Nanobody edits against a Bacillota HTH cro/C1-type domain-containing protein

The starting design was a nanobody (VHH) that sat against the helices and loops of an HTH cro/C1-type domain-containing protein from Bacillota, using its framework face as well as all three CDRs. All structures and binding effects described here were predicted by computation, and none was measured in a laboratory.

The target sequence, which may be one domain of the protein: MPISIKLKEILKERDLSQRELARITGLRPNTISHLCSDNVDRVYLSTIETVCKVLDIDIQELIEVE

The starting nanobody: QWQLVESGGGLVQAGGSLRLSCTASGFTYPVTLEGWYRQTAGNEREWVAFIYSDGRIYYADSVEGRFTISRDNAKNTVYLQMNSLKPEDTAVYYCAALERNYRIYRSRNYWGQGTPVTVSS

The two are predicted to dock like this:
Amino acid sequence: MPISIKLKEILKERDLSQRELARITGLRPNTISHLCSDNVDRVYLSTIETVCKVLDIDIQELIEVE
Amino acid sequence: QWQLVESGGGLVQAGGSLRLSCTASGFTYPVTLEGWYRQTAGNEREWVAFIYSDGRIYYADSVEGRFTISRDNAKNTVYLQMNSLKPEDTAVYYCAALERNYRIYRSRNYWGQGTPVTVSS
């Protein structure tokens, strides 16, 4: 896929679980687990904003284009 | 070579207080002292508190109201004031730093060697 979401890799680097991230963000655990999967083709912009804020990263770190 | 030096750990009775500090030096890119994690024997490291460059602060539920994180940017040092300590807070406490590489849009976490905290009942 030419666009990928790097959340799984970031969580591993930060030693954060998906459960911990869901708790900090207030997002549903299913939202976090889906973002960490290989099959994301849609995401709300508000979800991107929240995850970037909580992880203190720029969108370019979260979303990779090829 | 980079260093994260934690200090302030030790033995304290339940209900007591400790103040941890962590100083960062020698990193290749600018780093932000991100906060604190802790690890008990046989368990995975868990986050405790984050403090971000814009001043946002997050605490784990288990420590909120008892622990306070702060940062002194001039000294490149982050602090964790731990009050009302419980035996469950017994762990090795690790300072975390975030190194950002803006050329490749990647960041990398670093942890120190840790400072042990023991809370006796």
């Amino acid at each position: 896929m030419p666009i990928s979401i790097k959340l799984k890799e970031i969580l591993k680097e930060r030693d954060l679980s998906q459960r911990e991230l869901a708790r900090i963000t207030g997002l549903r655990p299913n939202t976090i687990s889906h973002l960490c999967s290989d099959n994301v083709d849609r995401v709300y912009l508000s979800t991107i904003e929240t995850v970037c804020k909580v992880l203190d990263i720029d969108i370019q770190e979260l979303i990779e284009v090829e | 070579q980079w260093q994260l030096v934690e200090s302030g750990g030790g033995l304290v009775q339940a209900g007591g207080s400790l103040r941890l500090s962590c100083t960062a030096s020698g990193f290749t890119y600018p780093v932000t002292l991100e906060g604190w994690y802790r690890q008990t024997a046989g368990n995975e490291r868990e986050w405790v508190a984050f403090i971000y460059s814009d001043g946002r602060i997050y605490y784990a539920d288990s420590v909120e109201g008892r622990f306070t994180i702060s940062r002194d940017n001039a000294k490149n040092t982050v602090y964790l004031q731990m009050n009302s300590l419980k035996p469950e807070d017994t762990a090795v406490y690790y300072c975390a730093a975030l190194e950002r590489n803006y050329r490749i849009y990647r960041s990398r976490n670093y942890w120190g060697q840790g400072t042990p905290v023991t809370v006796s009942s």

Residues are numbered sequentially along each chain, not by an antibody scheme. Around target R14, binder E34 formed a salt bridge, Y37 hydrogen-bonded to the backbone, and L98 and N109 lay alongside. The neighboring target D15 paired with binder R45 and touched binder Y37 and W111. Binder W47, F50 and Y58 together covered a largely nonpolar patch around target L16 and I24. Binder Y52, R56 and R100 gathered around target K53, V54 and D56, while Y105, R106 and S107 of CDR3 reached target Q60, E61 and E64. Each round edited the nanobody and was compared with the parent sequence, meaning the best design up to that point.

Round 1 made the edits Y105P+N109Q, and the variant scored below the parent sequence. Binder Y105 had rested against target Q60 and E61, while N109 had touched target R14 and made a backbone hydrogen bond with E13. Proline removed a ring and constrained the CDR3 backbone, and glutamine moved the amide farther out. The variant could not be placed reliably on the target, and the round did not separate the two effects.

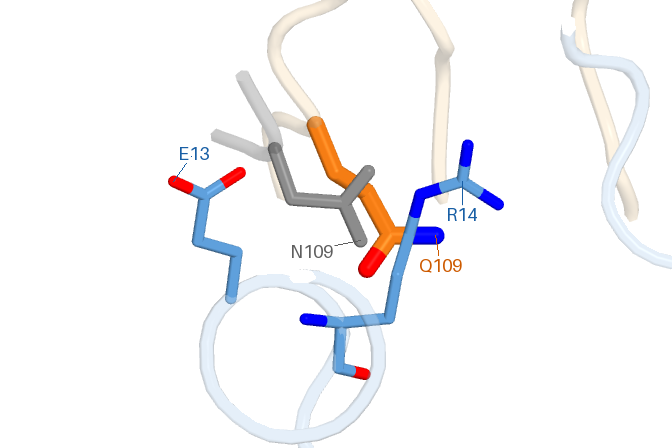
The N109Q edit beside target E13 and R14, with the old side chain in gray, the new one in orange and the target residues in blue. Throughout, dashed lines are the polar contacts of just the one model drawn; some don't hold up in repeat predictions, and the text doesn't count them.

Round 2 tried S53I+N109Y, which left predicted affinity about the same. In CDR2, S53 had only grazed target D56, whereas I53 made a backbone hydrogen bond with it. Binder Y109 stayed against target R14 but lost the bond to E13. Elsewhere, binder E44 gained a hydrogen bond to target S17, but binder R56 lost its salt bridge, Y37 and L98 lost contacts with target R14, and binder E34 came near the like-charged target D56. Gains and losses may have cancelled, and neither edit was kept.

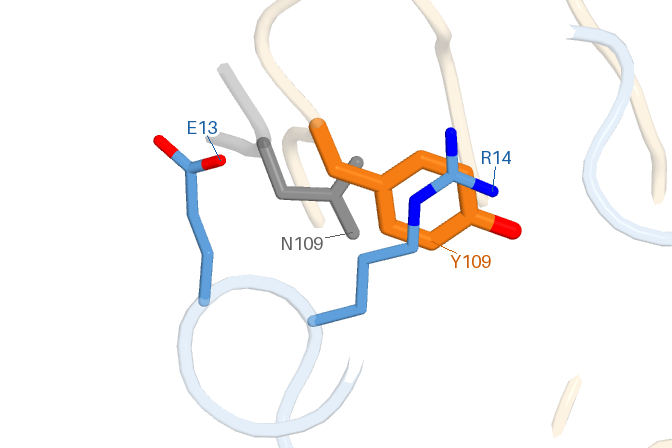
The N109Y edit with target E13 and R14.

In round 3, N109D alone decreased predicted affinity. Aspartate is close to asparagine in shape, and its negative charge might have seemed a natural partner for target R14. However, this position also bordered the acidic target E13, and binder E34 already paired with the arginine. Another carboxylate may have been unwelcome there, although no dependable pose was available to confirm it.

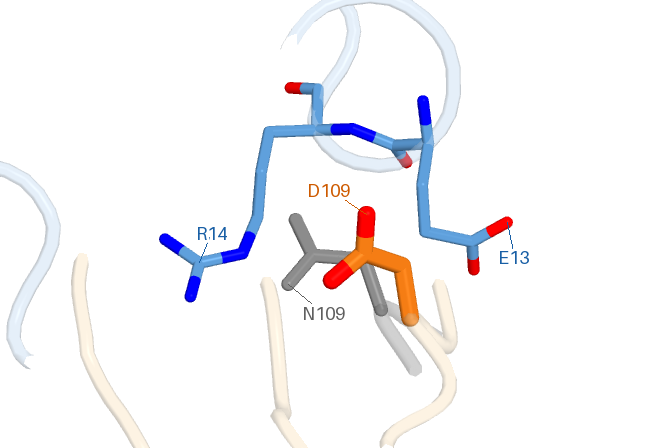
The N109D variant laid onto the earlier design's pose, near target E13 and R14.

Round 4 combined Y102R+Y105T and scored below the parent sequence. Both edits removed tyrosines from CDR3: Y102 had brushed target D58, and Y105 had lain against target Q60 and E61. Arginine could in principle have paired with the aspartate, while threonine offered much less surface than the ring it replaced. The modelled complex was too uncertain to show either effect.

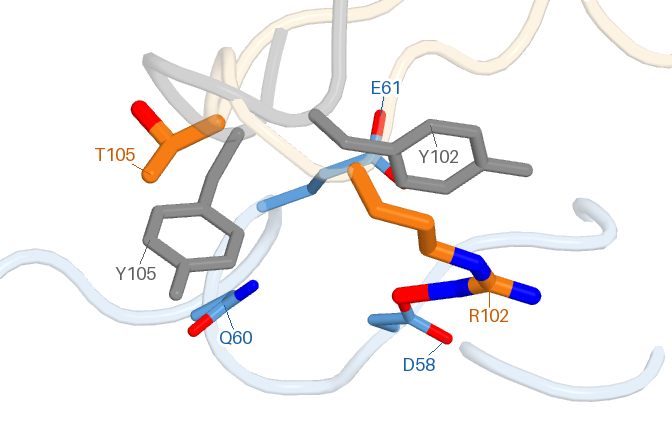
The Y102R+Y105T edits with target D58, Q60 and E61.

Round 5 tested N109M, and predicted affinity increased greatly. Methionine made the same contacts as asparagine, lying against target R14 and keeping the backbone hydrogen bond with E13, so the contacts alone did not explain the gain. One plausible reading is that a flexible, nonpolar side chain fitted the hydrocarbon stem of the arginine better, without the cost of stripping water from an amide or a carboxylate. N109M was carried forward into the parent sequence.

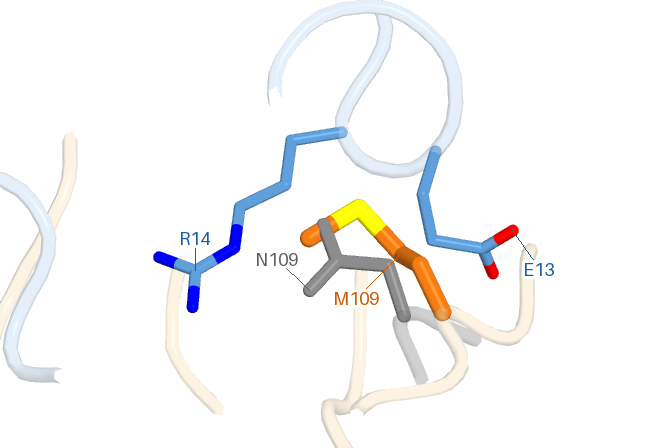
The N109M edit with target E13 and R14.

With F50Y+M109S in round 6, predicted affinity decreased. F50 in CDR2 had touched target L16, but the tyrosine held no steady contact, perhaps because its hydroxyl suited that nonpolar spot poorly. Binder S109 still met target R14, with a much smaller side chain, and lost the bond to E13. Binder Y37 also let go of target R14 and D15. New hydrogen bonds from binder R45 and S53 apparently did not compensate, and either edit could have caused the decline.

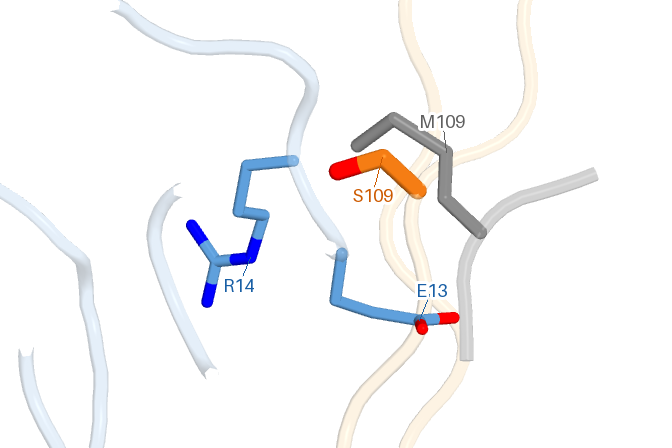
The M109S edit with target E13 and R14.

Round 7 introduced Y52W+S107Y, which scored far below the parent sequence. Y52 in CDR2 had hydrogen-bonded to the backbone of target V54 and rested on V54 and D56. S107 in CDR3 had held target E61 through both backbone and side-chain hydrogen bonds. Each edit added bulk where the fit was already close, so crowding was a plausible cause, but the variant had no trustworthy pose in which to locate it.

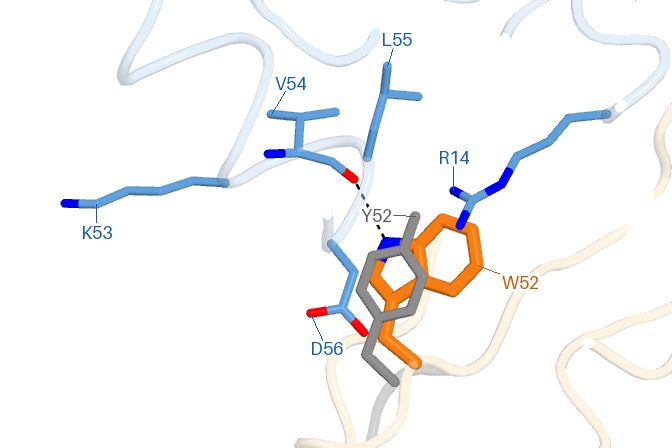
The Y52W edit with target R14, K53, V54, L55 and D56.

Round 8 took Y105P by itself, and predicted affinity decreased sharply. The proline still touched target Q60 but no longer reached E61. Added contacts from binder E34 to target D56 and from binder F50 to target I24 did not make up the difference. The size of the drop suggested that the tyrosine's broad surface, the loop shape it allowed, or both were important. It also made this edit a likely contributor to the round 1 result.

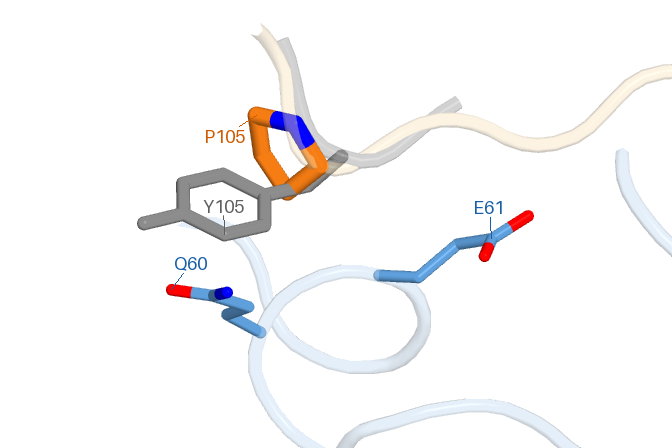
The Y105P edit with target Q60 and E61.

In round 9, the M109H variant scored far below the parent sequence. Methionine had lain along target R14 beside E13, and with histidine the nanobody found no well-defined position. A rigid, polar ring was probably a poor substitute for a pliable chain that could follow the arginine's stem.

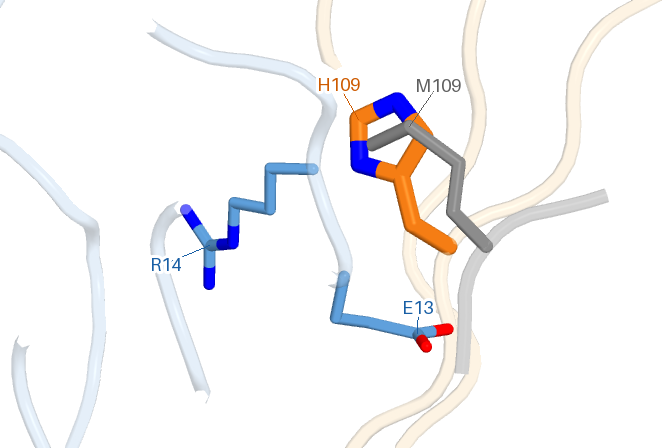
The M109H edit with target E13 and R14.

Round 10 made the CDR2 edit Y58L and scored about level with the parent sequence. The tyrosine had sat against target I24, which the shorter leucine only just reached. Binder Y37 traded its contacts with target R14 and D15 for one with L16, binder W47 lost that leucine, and binder E44 gained a hydrogen bond to target S17. The interface seemed able to adjust to a smaller hydrophobic residue here, but the edit was not kept.

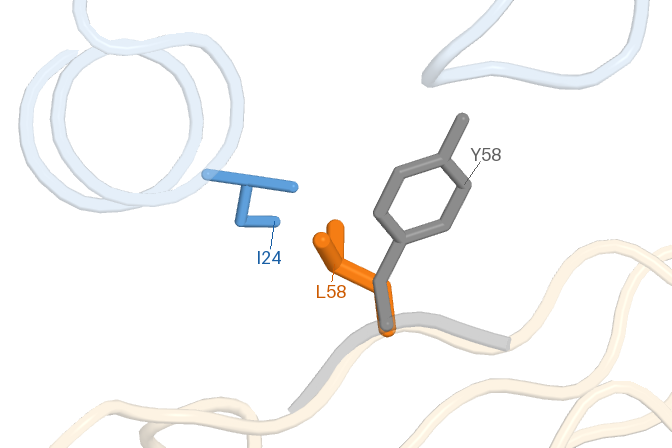
The Y58L edit beside target I24, with the old binder laid onto the new pose.

Y102N, in round 11, left predicted affinity essentially unchanged. The tyrosine's glancing contact with target D58 disappeared, and the asparagine formed no lasting replacement. This CDR3 ring therefore appeared to contribute little, which pointed toward Y105T as the cost in round 4 without clearing Y102R. The parent sequence stayed as it was.

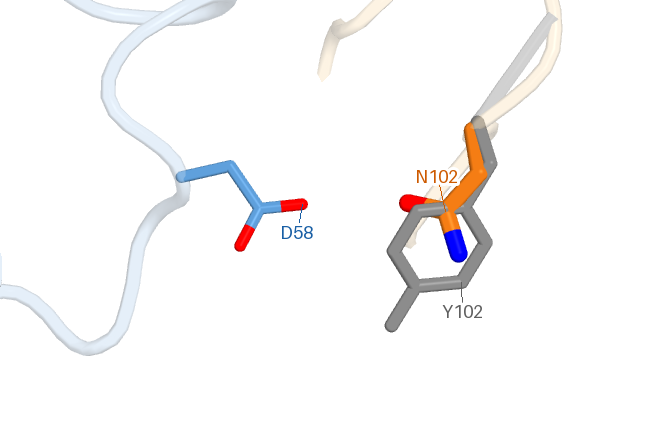
The Y102N edit with target D58.

Round 12 tested L98I+M109R, and predicted affinity decreased. Binder I98 touched target R14 as leucine had. Binder R109 hydrogen-bonded to the backbone at target E13 and R14, but it also brought a positive charge close to that of R14. The pose shifted: binder S53 and R106 gained polar contacts, while Y37 lost target R14 and D15 and W47 lost target L16. Charge repulsion and the disturbed framework contacts may have outweighed the new bonds, though the share due to L98I was unknown.

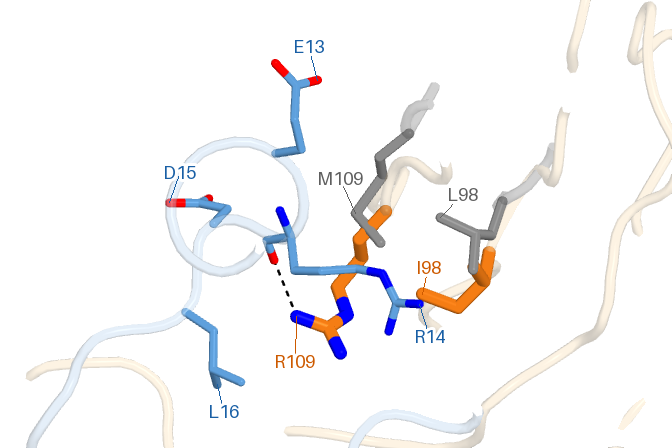
The L98I+M109R edits with target E13, R14, D15 and L16.

The round 13 variant, R56W+S107W, scored far below the parent sequence. Binder R56 in CDR2 had leaned on target K53, bonded to its backbone and formed a salt bridge with target D56. Tryptophan could not supply that charge, and at binder position 107 it replaced the small hydroxyl group that held target E61. No reliable pose emerged. As in round 7, a large aromatic at 107 accompanied a large loss, but in neither round was it tested alone.

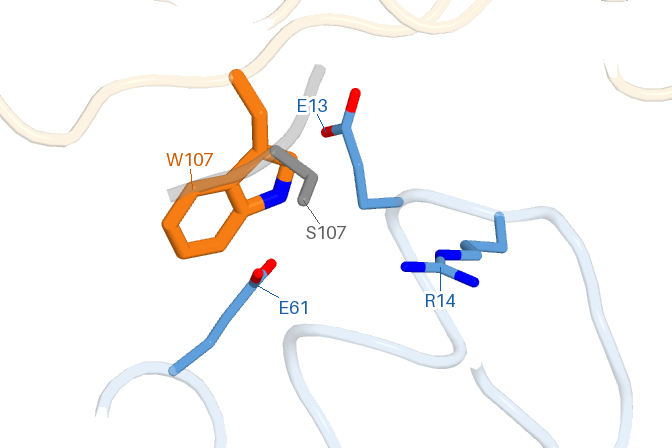
The S107W edit laid onto the earlier design's pose, with target E13, R14 and E61.

Round 14 brought Y58E+L98I and a large decrease in predicted affinity. The original residues had touched target I24 and R14 respectively, and the variant's placement was uncertain. Since leucine had been tolerated at binder position 58, a charge facing the nonpolar target I24 was a reasonable suspect. L98I had now appeared in two lower-scoring variants, however, so its branching near the backbone could also have mattered.

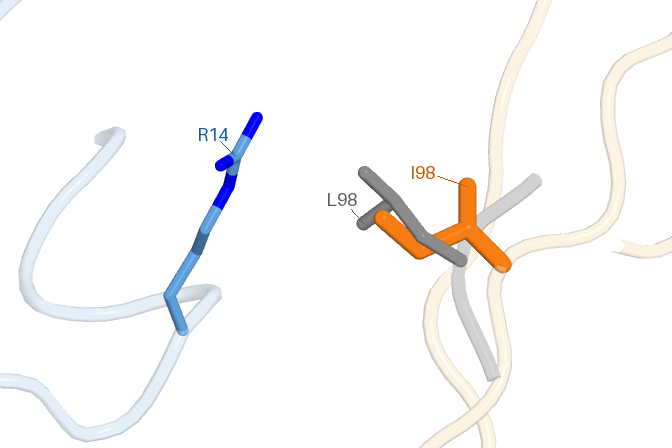
The L98I edit laid onto the earlier design's pose, beside target R14.

Round 15 made the edits L33M+Y52L and scored far above the parent sequence. L33 in CDR1 had made no consistent contact, whereas methionine reached target L55 and D56. Binder L52 stayed against target D56 but gave up the tyrosine's contact and hydrogen bond with V54. Binder F50 also left target L16, and M109 lost its bond with target E13. The longer chain at 33 and the smaller one at 52 may have fitted this target loop better, though neither was tested alone. Both edits were carried forward.

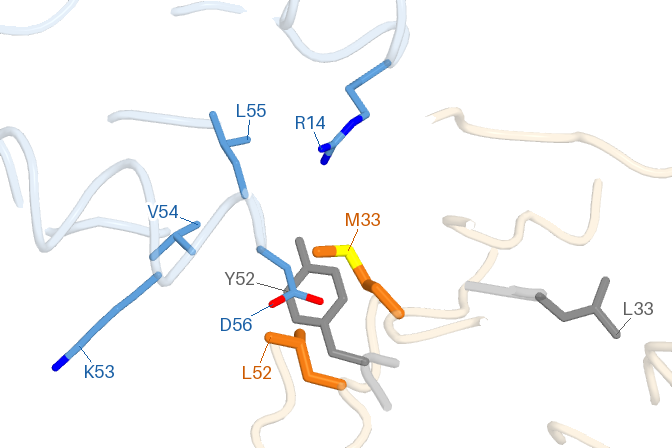
The L33M+Y52L edits with target R14, K53, V54, L55 and D56.

In round 16, Y58G+Y105D decreased predicted affinity steeply. In the parent sequence, binder Y58 lay against target I24, and Y105 now rested on target D58 and Q60. Glycine removed the first side chain entirely, and aspartate put a negative charge at a position facing the acidic stretch around target D58 and E61. Lost surface and repulsion were both plausible causes, but the complex was not modelled firmly enough to show them.

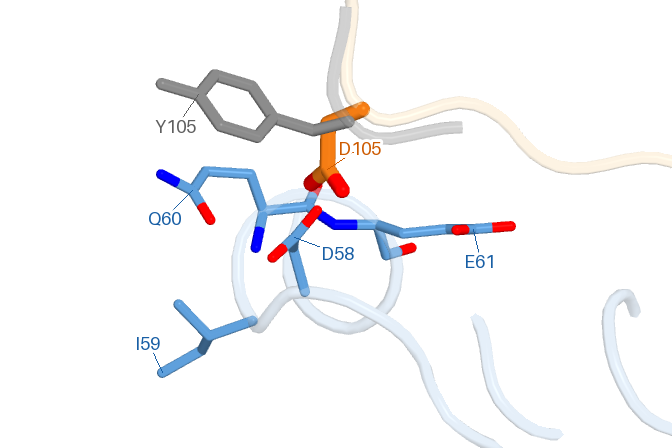
The Y105D edit laid onto the earlier design's pose, with target D58, I59, Q60 and E61.

The best design overall was the round 15 variant, which carried L33M+Y52L+N109M. It scored far above the starting design, and its interface was predicted with confidence.

Its sequence: QWQLVESGGGLVQAGGSLRLSCTASGFTYPVTMEGWYRQTAGNEREWVAFILSDGRIYYADSVEGRFTISRDNAKNTVYLQMNSLKPEDTAVYYCAALERNYRIYRSRMYWGQGTPVTVSS

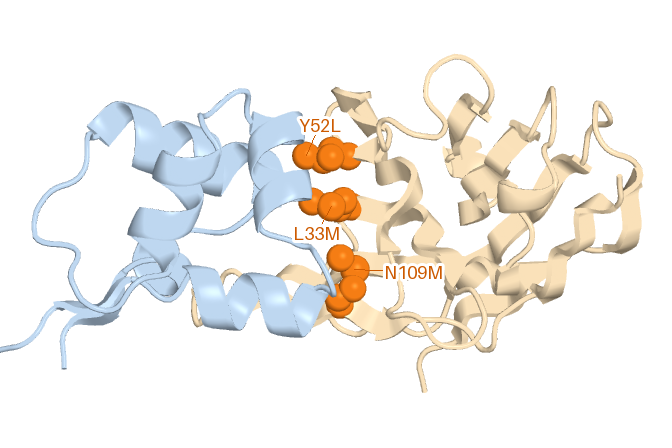
The whole final complex, with the target in pale blue, the binder in pale orange and the side chains that differ from the start as orange spheres.

Taken together, the predictions favored flexible nonpolar side chains at selected spots on this highly charged target. The clearest case was methionine at binder position 109, which surrounded target R14 together with binder Y37, L98 and W111. At target L55 and D56, they favored binder M33 and L52 as a pair, even at the cost of hydrogen bonds. Tyrosine was the preferred residue among those tried at binder position 105, as was the small, hydrogen-bonding serine at 107. Binder position 58 accepted tyrosine or leucine near target I24, and the ring at 102 appeared dispensable.

The best model also retained binder W47 over target L16, E20 and I24, and binder R56 against target K53. Its salt bridges joined binder R45 to target D15, binder R100 to target D56 and D58, and binder D61 and E64 to target R23, although none of these residues was tested individually. The predictions argued directly against aspartate or histidine at binder position 109 and proline at 105. On the weaker evidence of paired edits, they also disfavored arginine or serine at 109, bulky aromatics at 52, 56 and 107, and very small or acidic replacements for the tyrosines at 58 and 105.